A helix-borne tyrosine stood out at the modelled binding site on this target, an HPr domain-containing protein from Alkalibacillus, amid a largely helical surface rich in acidic side chains. The binder was an antibody Fv. Nothing was measured in the lab: the structures were predicted, and each effect was judged by the prediction model's interface score.

Target: MKEIYTETIQLENQLTMYEILSLHEYSQTVDGDFYFITEHGVVAPRNLPKLVSTFLTLDETSELKVVIEGYDVNQIFTDIKECIKEEEAEKVALV

Starting Fv: VH: EVQLLESGGGLVQPGGSLRLSCAASGLTSRSSEMTWVRQAPGKGLEWVSGIAGYRGSTYYADSVKGRFTISRDNSKNTLYLQMNSLRAEDTAVYYCAKHKVGLPRIKYWGQGTLVTVSS VL: DIQMTQSPSSLSASVGDRVTITCRSSQGISIYLAWYQQKPEKAPQSLIYAIVYLASGVPSRFSGSGSGTDFTLTISNLQPEDFATYYCQQFYQNPFTFGGGTKVEIK

Predicted starting complex, target first:
Amino acid sequence: MKEIYTETIQLENQLTMYEILSLHEYSQTVDGDFYFITEHGVVAPRNLPKLVSTFLTLDETSELKVVIEGYDVNQIFTDIKECIKEEEAEKVALV
Amino acid sequence: EVQLLESGGGLVQPGGSLRLSCAASGLTSRSSEMTWVRQAPGKGLEWVSGIAGYRGSTYYADSVKGRFTISRDNSKNTLYLQMNSLRAEDTAVYYCAKHKVGLPRIKYWGQGTLVTVSS
Amino acid sequence: DIQMTQSPSSLSASVGDRVTITCRSSQGISIYLAWYQQKPEKAPQSLIYAIVYLASGVPSRFSGSGSGTDFTLTISNLQPEDFATYYCQQFYQNPFTFGGGTKVEIK
Repeated sequence: MKEIYTETIQLENQLTMYEILSLHEYSQTVDGDFYFITEHGVVAPRNLPKLVSTFLTLDETSELKVVIEGYDVNQIFTDIKECIKEEEAEKVALV
Repeated sequence: EVQLLESGGGLVQPGGSLRLSCAASGLTSRSSEMTWVRQAPGKGLEWVSGIAGYRGSTYYADSVKGRFTISRDNSKNTLYLQMNSLRAEDTAVYYCAKHKVGLPRIKYWGQGTLVTVSS
Repeated sequence: DIQMTQSPSSLSASVGDRVTITCRSSQGISIYLAWYQQKPEKAPQSLIYAIVYLASGVPSRFSGSGSGTDFTLTISNLQPEDFATYYCQQFYQNPFTFGGGTKVEIK
């Protein structure tokens, strides 16, 4: 039986185009569904144009609410976080 | 942080068998592909085998098809490569690698384990 | 299978130079092209993914470009630590094949 799960992700940086594309690609291959509730409205990741425009206009410190439906919602949430999380960058002292 | 640790390499005679293991630690997706990549001494990288997706579809390079079997144990977060009918040309460092979820790419590499096939 | 052809197989350059490495696929691979750096006796490290994106911690002197079947890795202002072998890999379809590698030697 499918479960519904809602969780909040704290964004620390604006998503890159790669991260946005990764969310889109993941949404087409996952055994489940998910969408985001943002200050700009609700966006489904399969709608790539709206996904791009939504994430490029979000405040980089925004909280992002994700609604997940599936058989393994905890794994889906982990996967979504991996799509969003930038690679671990060593902080470089600039200036 | 995901870390990959290979084990099971060693010296084996032609025609012999060996089983490689790769333990993954840290938070990691079961839906992203895991692969074995090998490198013969002084040579380039060669993709060997992969296991992908939630269903665990398997893929093999022609050079190993029918001799090698990839598998994984999701409860132990471990990838395996069963190598049978080994040949001298299978001598290489074998790397375990894991893709990032989403758009495919290798994000995590192990340090490698040496397999030597010699009389 | 998709063949990946790298050129040159090796090159020598001086610190500060701009070097260019090319990778050609036997068919179109969309954005599914990555580059790796490997130093002697070490595992490969991710350098660039999806043609143009720098992996975490990679200096901005590295860049990628290309489309279709022709791809380029460029190192501007070559540094001593850039002495390594570079590989491309396609992720368009299994088996996810590598290029043959390009060894960069510093004069």

Binder residues carry H: or L: for the heavy or light chain and are numbered sequentially, without an antibody scheme; target residues have no prefix. In the starting model, H:Leu103, H:Arg105, L:Tyr49, L:Ala50 and L:Tyr53 surrounded that tyrosine, Tyr18. Each design was compared with the parent sequence, the best found up to then.

## Design 1: H:Arg30 and L:Tyr49

H:Arg30 to Gln changed a CDR-H1 residue that grazed Asp72 and Gln75, while L:Tyr49 to Trp enlarged a framework ring lying against Tyr18. The pair was inferior by the score and gave no reliable pose. Lost charge near an aspartate or crowding at Tyr18 could have been responsible.

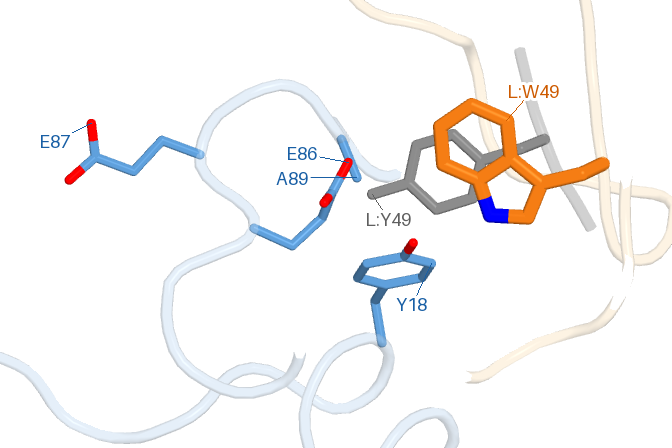
L:Tyr49 to Trp near Tyr18, Glu86 and Glu87, with the old side chain gray, the new one orange and target residues blue. Each close-up shows one of several predicted models, with close polar atoms joined by dashes; the text goes by what most predictions agree on, which may be fewer bonds.

## Design 2: H:Ser29 and H:Gly102

H:Ser29 to Pro removed a hydroxyl hydrogen-bonded to Asp79. H:Gly102 to Pro altered CDR-H3 where it skimmed Ser22, Glu25, Tyr26 and Cys83. The predicted effect was strongly negative, and the placement became uncertain. Proline restricts the backbone and might have distorted either loop.

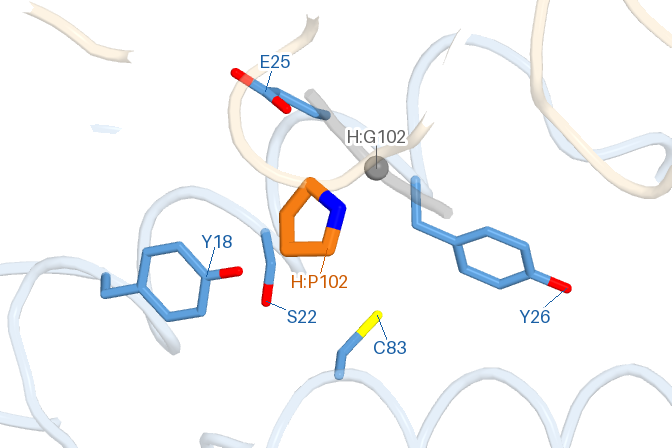
H:Gly102 to Pro with Tyr18, Ser22, Glu25, Tyr26 and Cys83.

## Design 3: H:Thr28

H:Thr28 to Arg lengthened a CDR-H1 side chain that just reached Gln75. The score was essentially unchanged, and the parent stayed. Arginine also only brushed Gln75, suggesting that extra positive charge achieved little without an acidic partner.

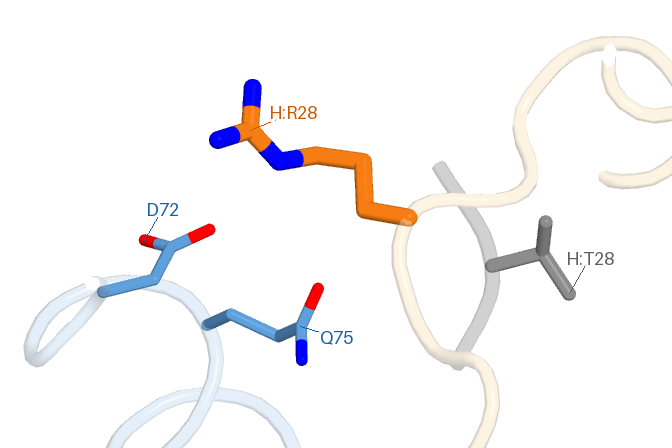
H:Thr28 to Arg near Asp72 and Gln75, with the old binder overlaid on the new pose.

## Design 4: H:Arg105 and H:Lys107

In CDR-H3, H:Arg105 to Gln replaced a hydrogen-bond partner of Tyr18, and H:Lys107 to Leu a residue with no persistent contact. This design underperformed badly in silico and could not be placed with confidence. Removing two positive charges facing an acidic target was a plausible cause.

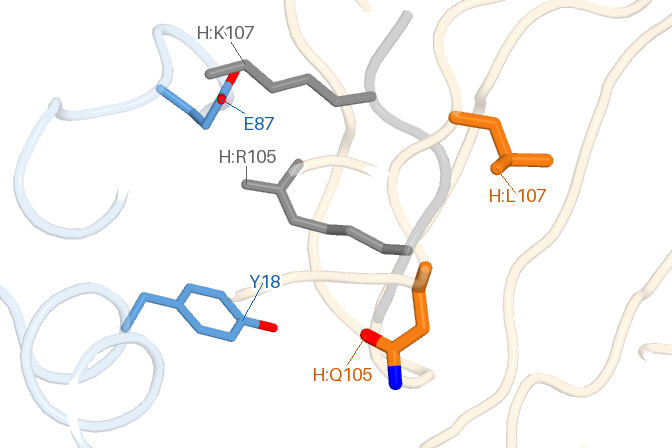
H:Arg105 to Gln and H:Lys107 to Leu with Tyr18 and Glu87.

## Design 5: H:Val101

H:Val101 to Tyr enlarged a CDR-H3 side chain nestled against Tyr26, Asp79 and Glu82. On its own, this edit was predicted to make binding much worse. No dependable pose emerged, probably because a space suited to compact valine could not take a phenol ring.

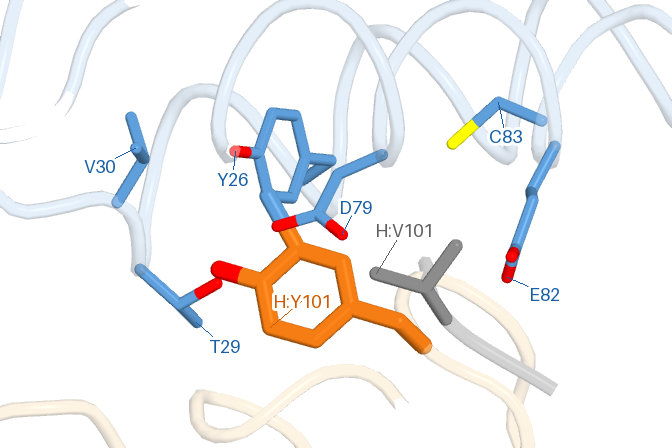
H:Val101 to Tyr among Tyr26, Thr29, Val30, Asp79, Glu82 and Cys83.

## Design 6: H:Ser29 and L:Tyr32

H:Ser29 to Gly removed the side chain bonded to Asp79, and L:Tyr32 to Trp enlarged a CDR-L1 ring at the edge of Glu25. The result was far inferior by the score, with an unresolved pose. Both serine replacements had sacrificed the hydroxyl, but each came with another edit, leaving its importance unproven.

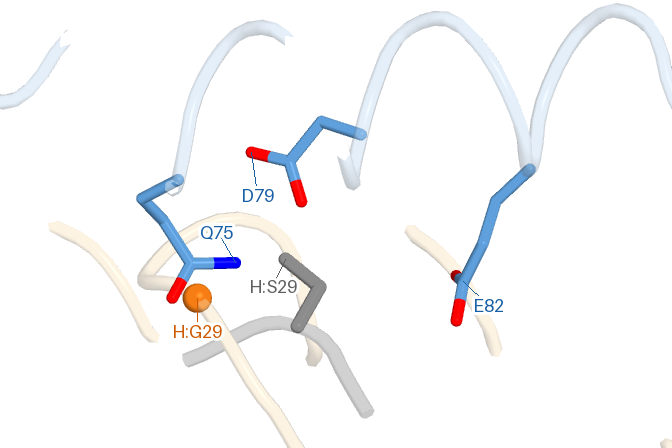
H:Ser29 to Gly near Gln75, Asp79 and Glu82, with the variant overlaid on the earlier pose.

## Design 7: H:Lys100

H:Lys100 to Ala trimmed a CDR-H3 residue that hydrogen-bonded to the backbone of Glu82. The predicted effect was positive, and this became the parent sequence. Alanine only brushed Glu86, but the Fv shifted: H:Tyr54 settled against Val30, and H:Lys107 formed a salt bridge with Glu86. The long lysine may have held the Fv away from a better fit.

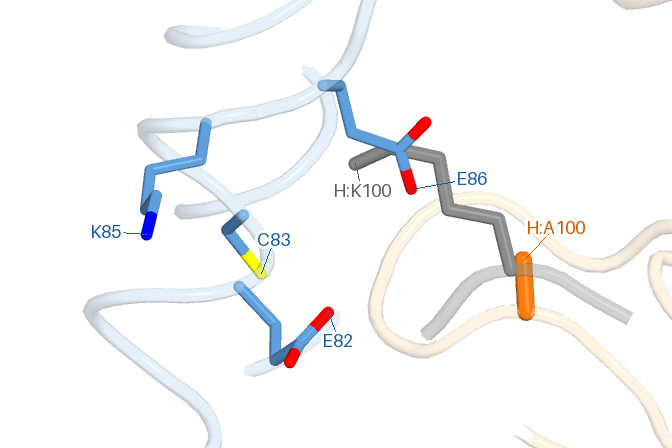
H:Lys100 to Ala with Glu82, Cys83, Lys85 and Glu86.

## Design 8: H:Arg30 and L:Tyr32

H:Arg30 to Tyr replaced what was now a salt-bridge partner of Asp72, and L:Tyr32 to Arg a residue now hydrogen-bonded to Glu25. The pair outperformed the parent in silico, and both edits were carried forward. H:Tyr30 merely grazed Gln75, whereas L:Arg32 made a salt bridge with Glu25 and H:Leu103 gained contact with Ser22. Charge may have been more useful opposite Glu25, though neither edit was tested alone.

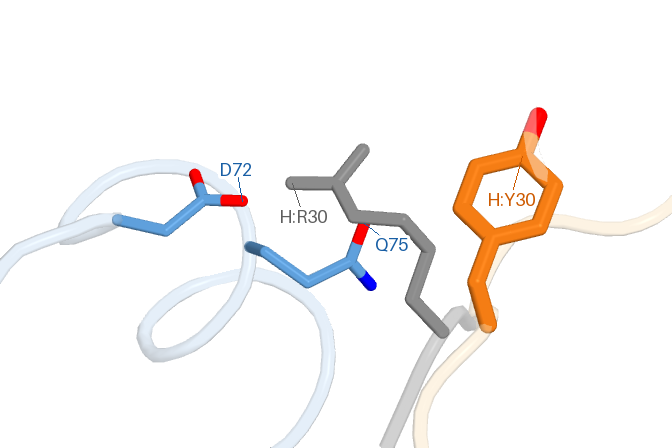
H:Arg30 to Tyr near Asp72 and Gln75.

## Design 9: H:Tyr54

H:Tyr54 to Ser removed a CDR-H2 ring that lay against Val30 and Asp31 and hydrogen-bonded to Tyr26 and Asp79. The predicted effect was neutral, so the parent was retained. Serine made no lasting contact, and the contacts did not explain why so large a loss cost so little.

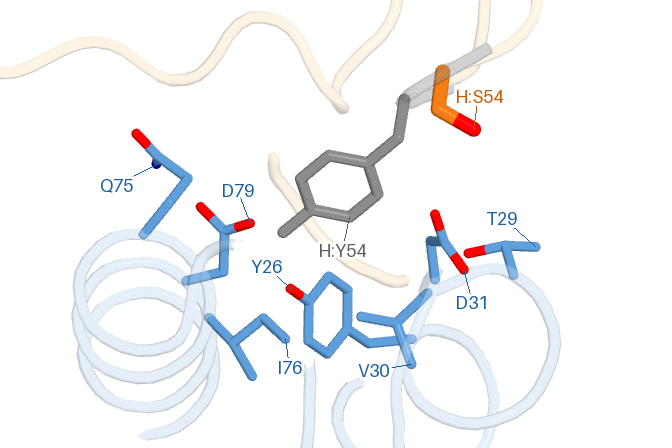
H:Tyr54 to Ser near Tyr26, Thr29, Val30, Asp31 and Asp79.

## Design 10: H:Gly102 and H:Leu103

H:Gly102 to Arg added a long side chain where glycine skimmed the Ser22 to Tyr26 stretch and Cys83. H:Leu103 to Asp replaced a residue resting on Tyr18, Leu21, Ser22 and Glu25, its backbone hydrogen-bonded to Ser22. The design was predicted to bind far worse and lacked a credible pose. Arginine may have found no room, and aspartate would have traded hydrophobic contact for repulsion from Glu25.

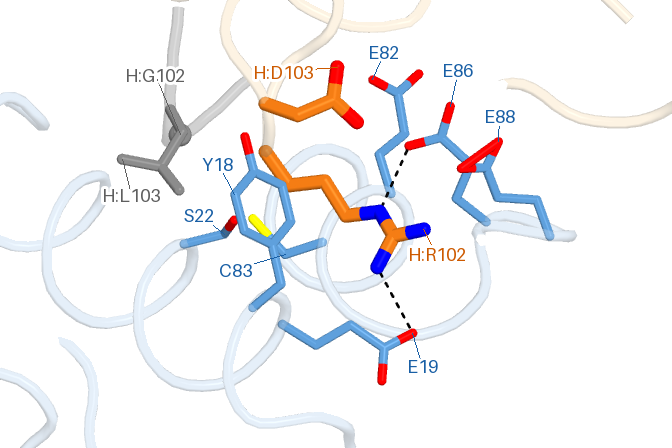
H:Gly102 to Arg and H:Leu103 to Asp near Tyr18, Glu19, Ser22, Glu82 and Cys83.

## Design 11: H:Thr28 and L:Tyr53

H:Thr28 to Ile changed a residue lightly touching Gln75 and Glu82, and L:Tyr53 to Phe took the hydroxyl from a CDR-L2 ring against Tyr18. By the score, this was greatly inferior. Phenylalanine still met Tyr18, but isoleucine had no stable contact, the pose moved, and H:Leu103 left Ser22. These modest changes did not readily account for the size of the drop.

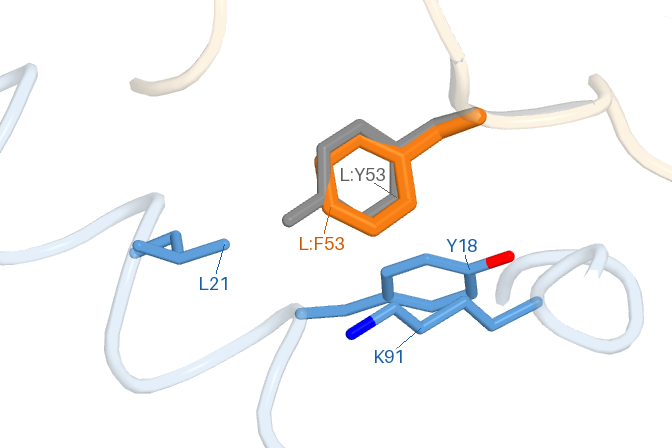
L:Tyr53 to Phe near Tyr18, Leu21 and Lys91, with the old binder overlaid on the new pose.

## Design 12: H:Ala52 and L:Ser30

H:Ala52 to Tyr in CDR-H2 and L:Ser30 to Asp in CDR-L1 changed two residues without consistent target contacts. The design was predicted to bind better and became the parent sequence. Neither new side chain engaged the target, yet the pose shifted. H:Tyr54 gained a backbone-to-backbone hydrogen bond with Thr29, and L:Ile31 reached Tyr18, while H:Leu103 lost Ser22 and L:Tyr53 lost Tyr18. The benefit was presumably indirect, perhaps through loop shape, and could not be assigned to either edit.

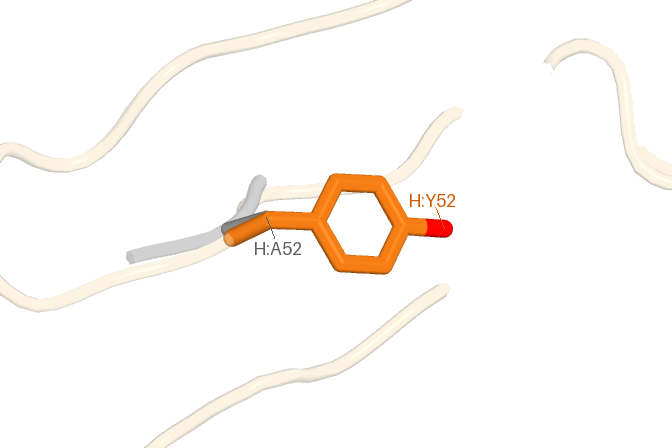
H:Ala52 to Tyr, with the old binder overlaid on the new pose and no target residue close enough to draw.

## Design 13: H:Tyr54 and L:Phe96

H:Tyr54 to Ser changed the residue now engaging Thr29, Val30 and Asp31, while L:Phe96 to Leu shrank a CDR-L3 residue with no regular contact. The pair underperformed in silico. Neither replacement held the target. New hydrogen bonds from H:Thr28 to Glu82 and H:Ser31 to Asp79, and the return of L:Tyr53 to Tyr18, apparently did not compensate.

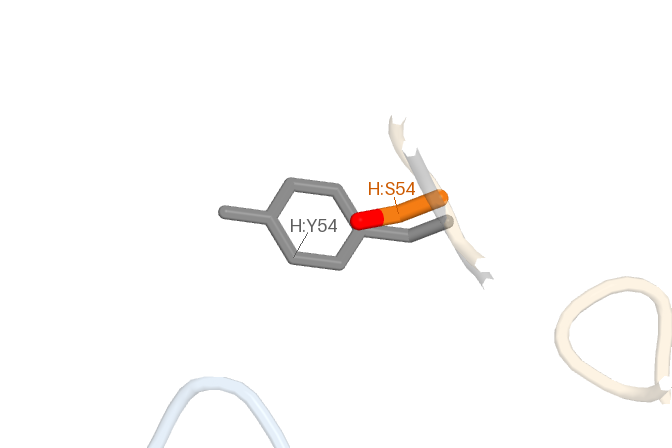
H:Tyr54 to Ser, with the old binder overlaid on the new pose and no target residue within drawing range.

## Design 14: H:Tyr30 and H:Val101

H:Tyr30 to Lys altered a residue glancing off Asp72, Gln75 and Asp79, and H:Val101 to Asn made the side chain against Tyr26, Asp79 and Glu82 polar. Predicted binding was much worse, with no trustworthy pose. Together with design 5, this suggested that H:101 needed to be both small and nonpolar, although the lysine may have contributed.

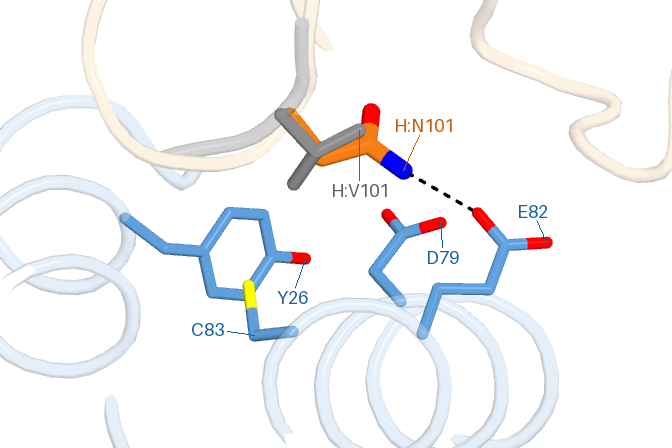
H:Val101 to Asn with Tyr26, Asp79, Glu82 and Cys83.

## Design 15: H:Tyr54 and H:Arg105

H:Tyr54 to Gly stripped away the ring at Val30 and Asp31, and H:Arg105 to Lys replaced the group hydrogen-bonded to Tyr18. The predicted effect was severely negative. In a shifted pose, glycine lost hold of the target, lysine lay against Tyr18 and paired with Glu86, and H:Ser31 bonded to Asp79. Keeping the charge and adding a salt bridge seemingly could not offset the lost ring and hydrogen bonds.

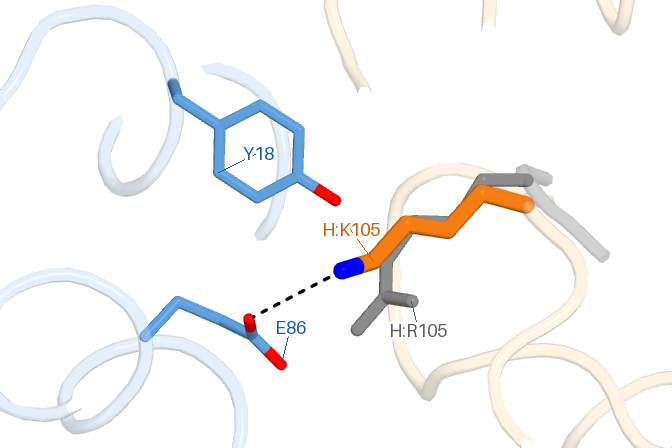
H:Arg105 to Lys with Tyr18 and Glu86.

## Design 16: H:Tyr54

H:Tyr54 to Ser was now made alone, at the residue contacting Thr29, Val30 and Asp31. It was inferior by the score. Serine only grazed Thr29 and L:Ile31 left Tyr18, although H:Val101 and H:Leu103 gained contacts with Ser22 and L:Tyr53 regained Tyr18. Since the same edit had been neutral in design 9, the tyrosine probably became important with the pose adopted in design 12.

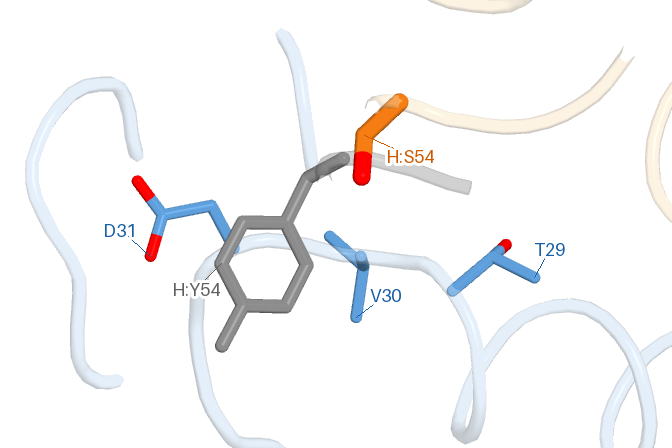
H:Tyr54 to Ser with Thr29, Val30 and Asp31.

## What the predictions favored

Design 12 was the best overall, carrying H:Arg30 to Tyr, H:Ala52 to Tyr, H:Lys100 to Ala, L:Ser30 to Asp and L:Tyr32 to Arg. It was predicted to bind far better than the start, with a moderately confident interface.

Final Fv: VH: EVQLLESGGGLVQPGGSLRLSCAASGLTSYSSEMTWVRQAPGKGLEWVSGIYGYRGSTYYADSVKGRFTISRDNSKNTLYLQMNSLRAEDTAVYYCAKHAVGLPRIKYWGQGTLVTVSS VL: DIQMTQSPSSLSASVGDRVTITCRSSQGIDIRLAWYQQKPEKAPQSLIYAIVYLASGVPSRFSGSGSGTDFTLTISNLQPEDFATYYCQQFYQNPFTFGGGTKVEIK

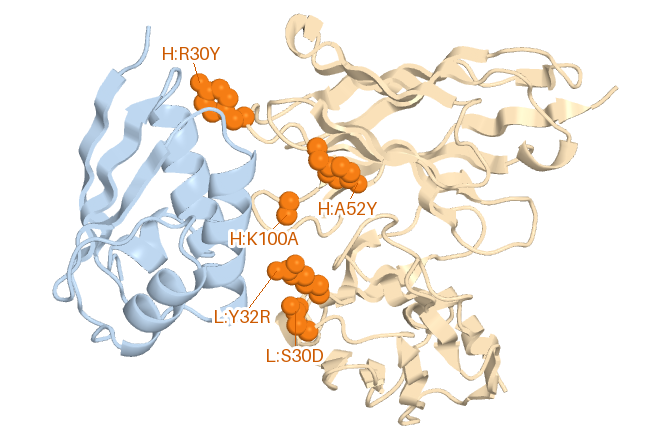
The final complex, with the target pale blue, the binder pale orange and side chains differing from the start as orange spheres.

The predictions favored enclosing Tyr18 with nonpolar and aromatic side chains, here H:Leu103, L:Ile31, L:Tyr49 and L:Ala50, plus a hydrogen bond from H:Arg105. H:Leu103 and L:Ile31 also covered Leu21, and L:Tyr53 rested on Thr16. The patch formed by Tyr26, Asp79 and Glu82 suited a compact hydrophobe at H:101, while the Thr29 to Asp31 stretch suited tyrosine at H:54 in the final pose. Positive charge appeared useful where it found a carboxylate, as H:Lys107 did with Glu82, but alanine was preferred to lysine at H:100.

The clearest things to avoid were a large ring at H:101 and, in the final pose, serine at H:54. Paired edits also argued, less directly, against a polar H:101, proline or arginine at H:102, an acid at H:103 and replacing H:Ser29 or H:Arg105.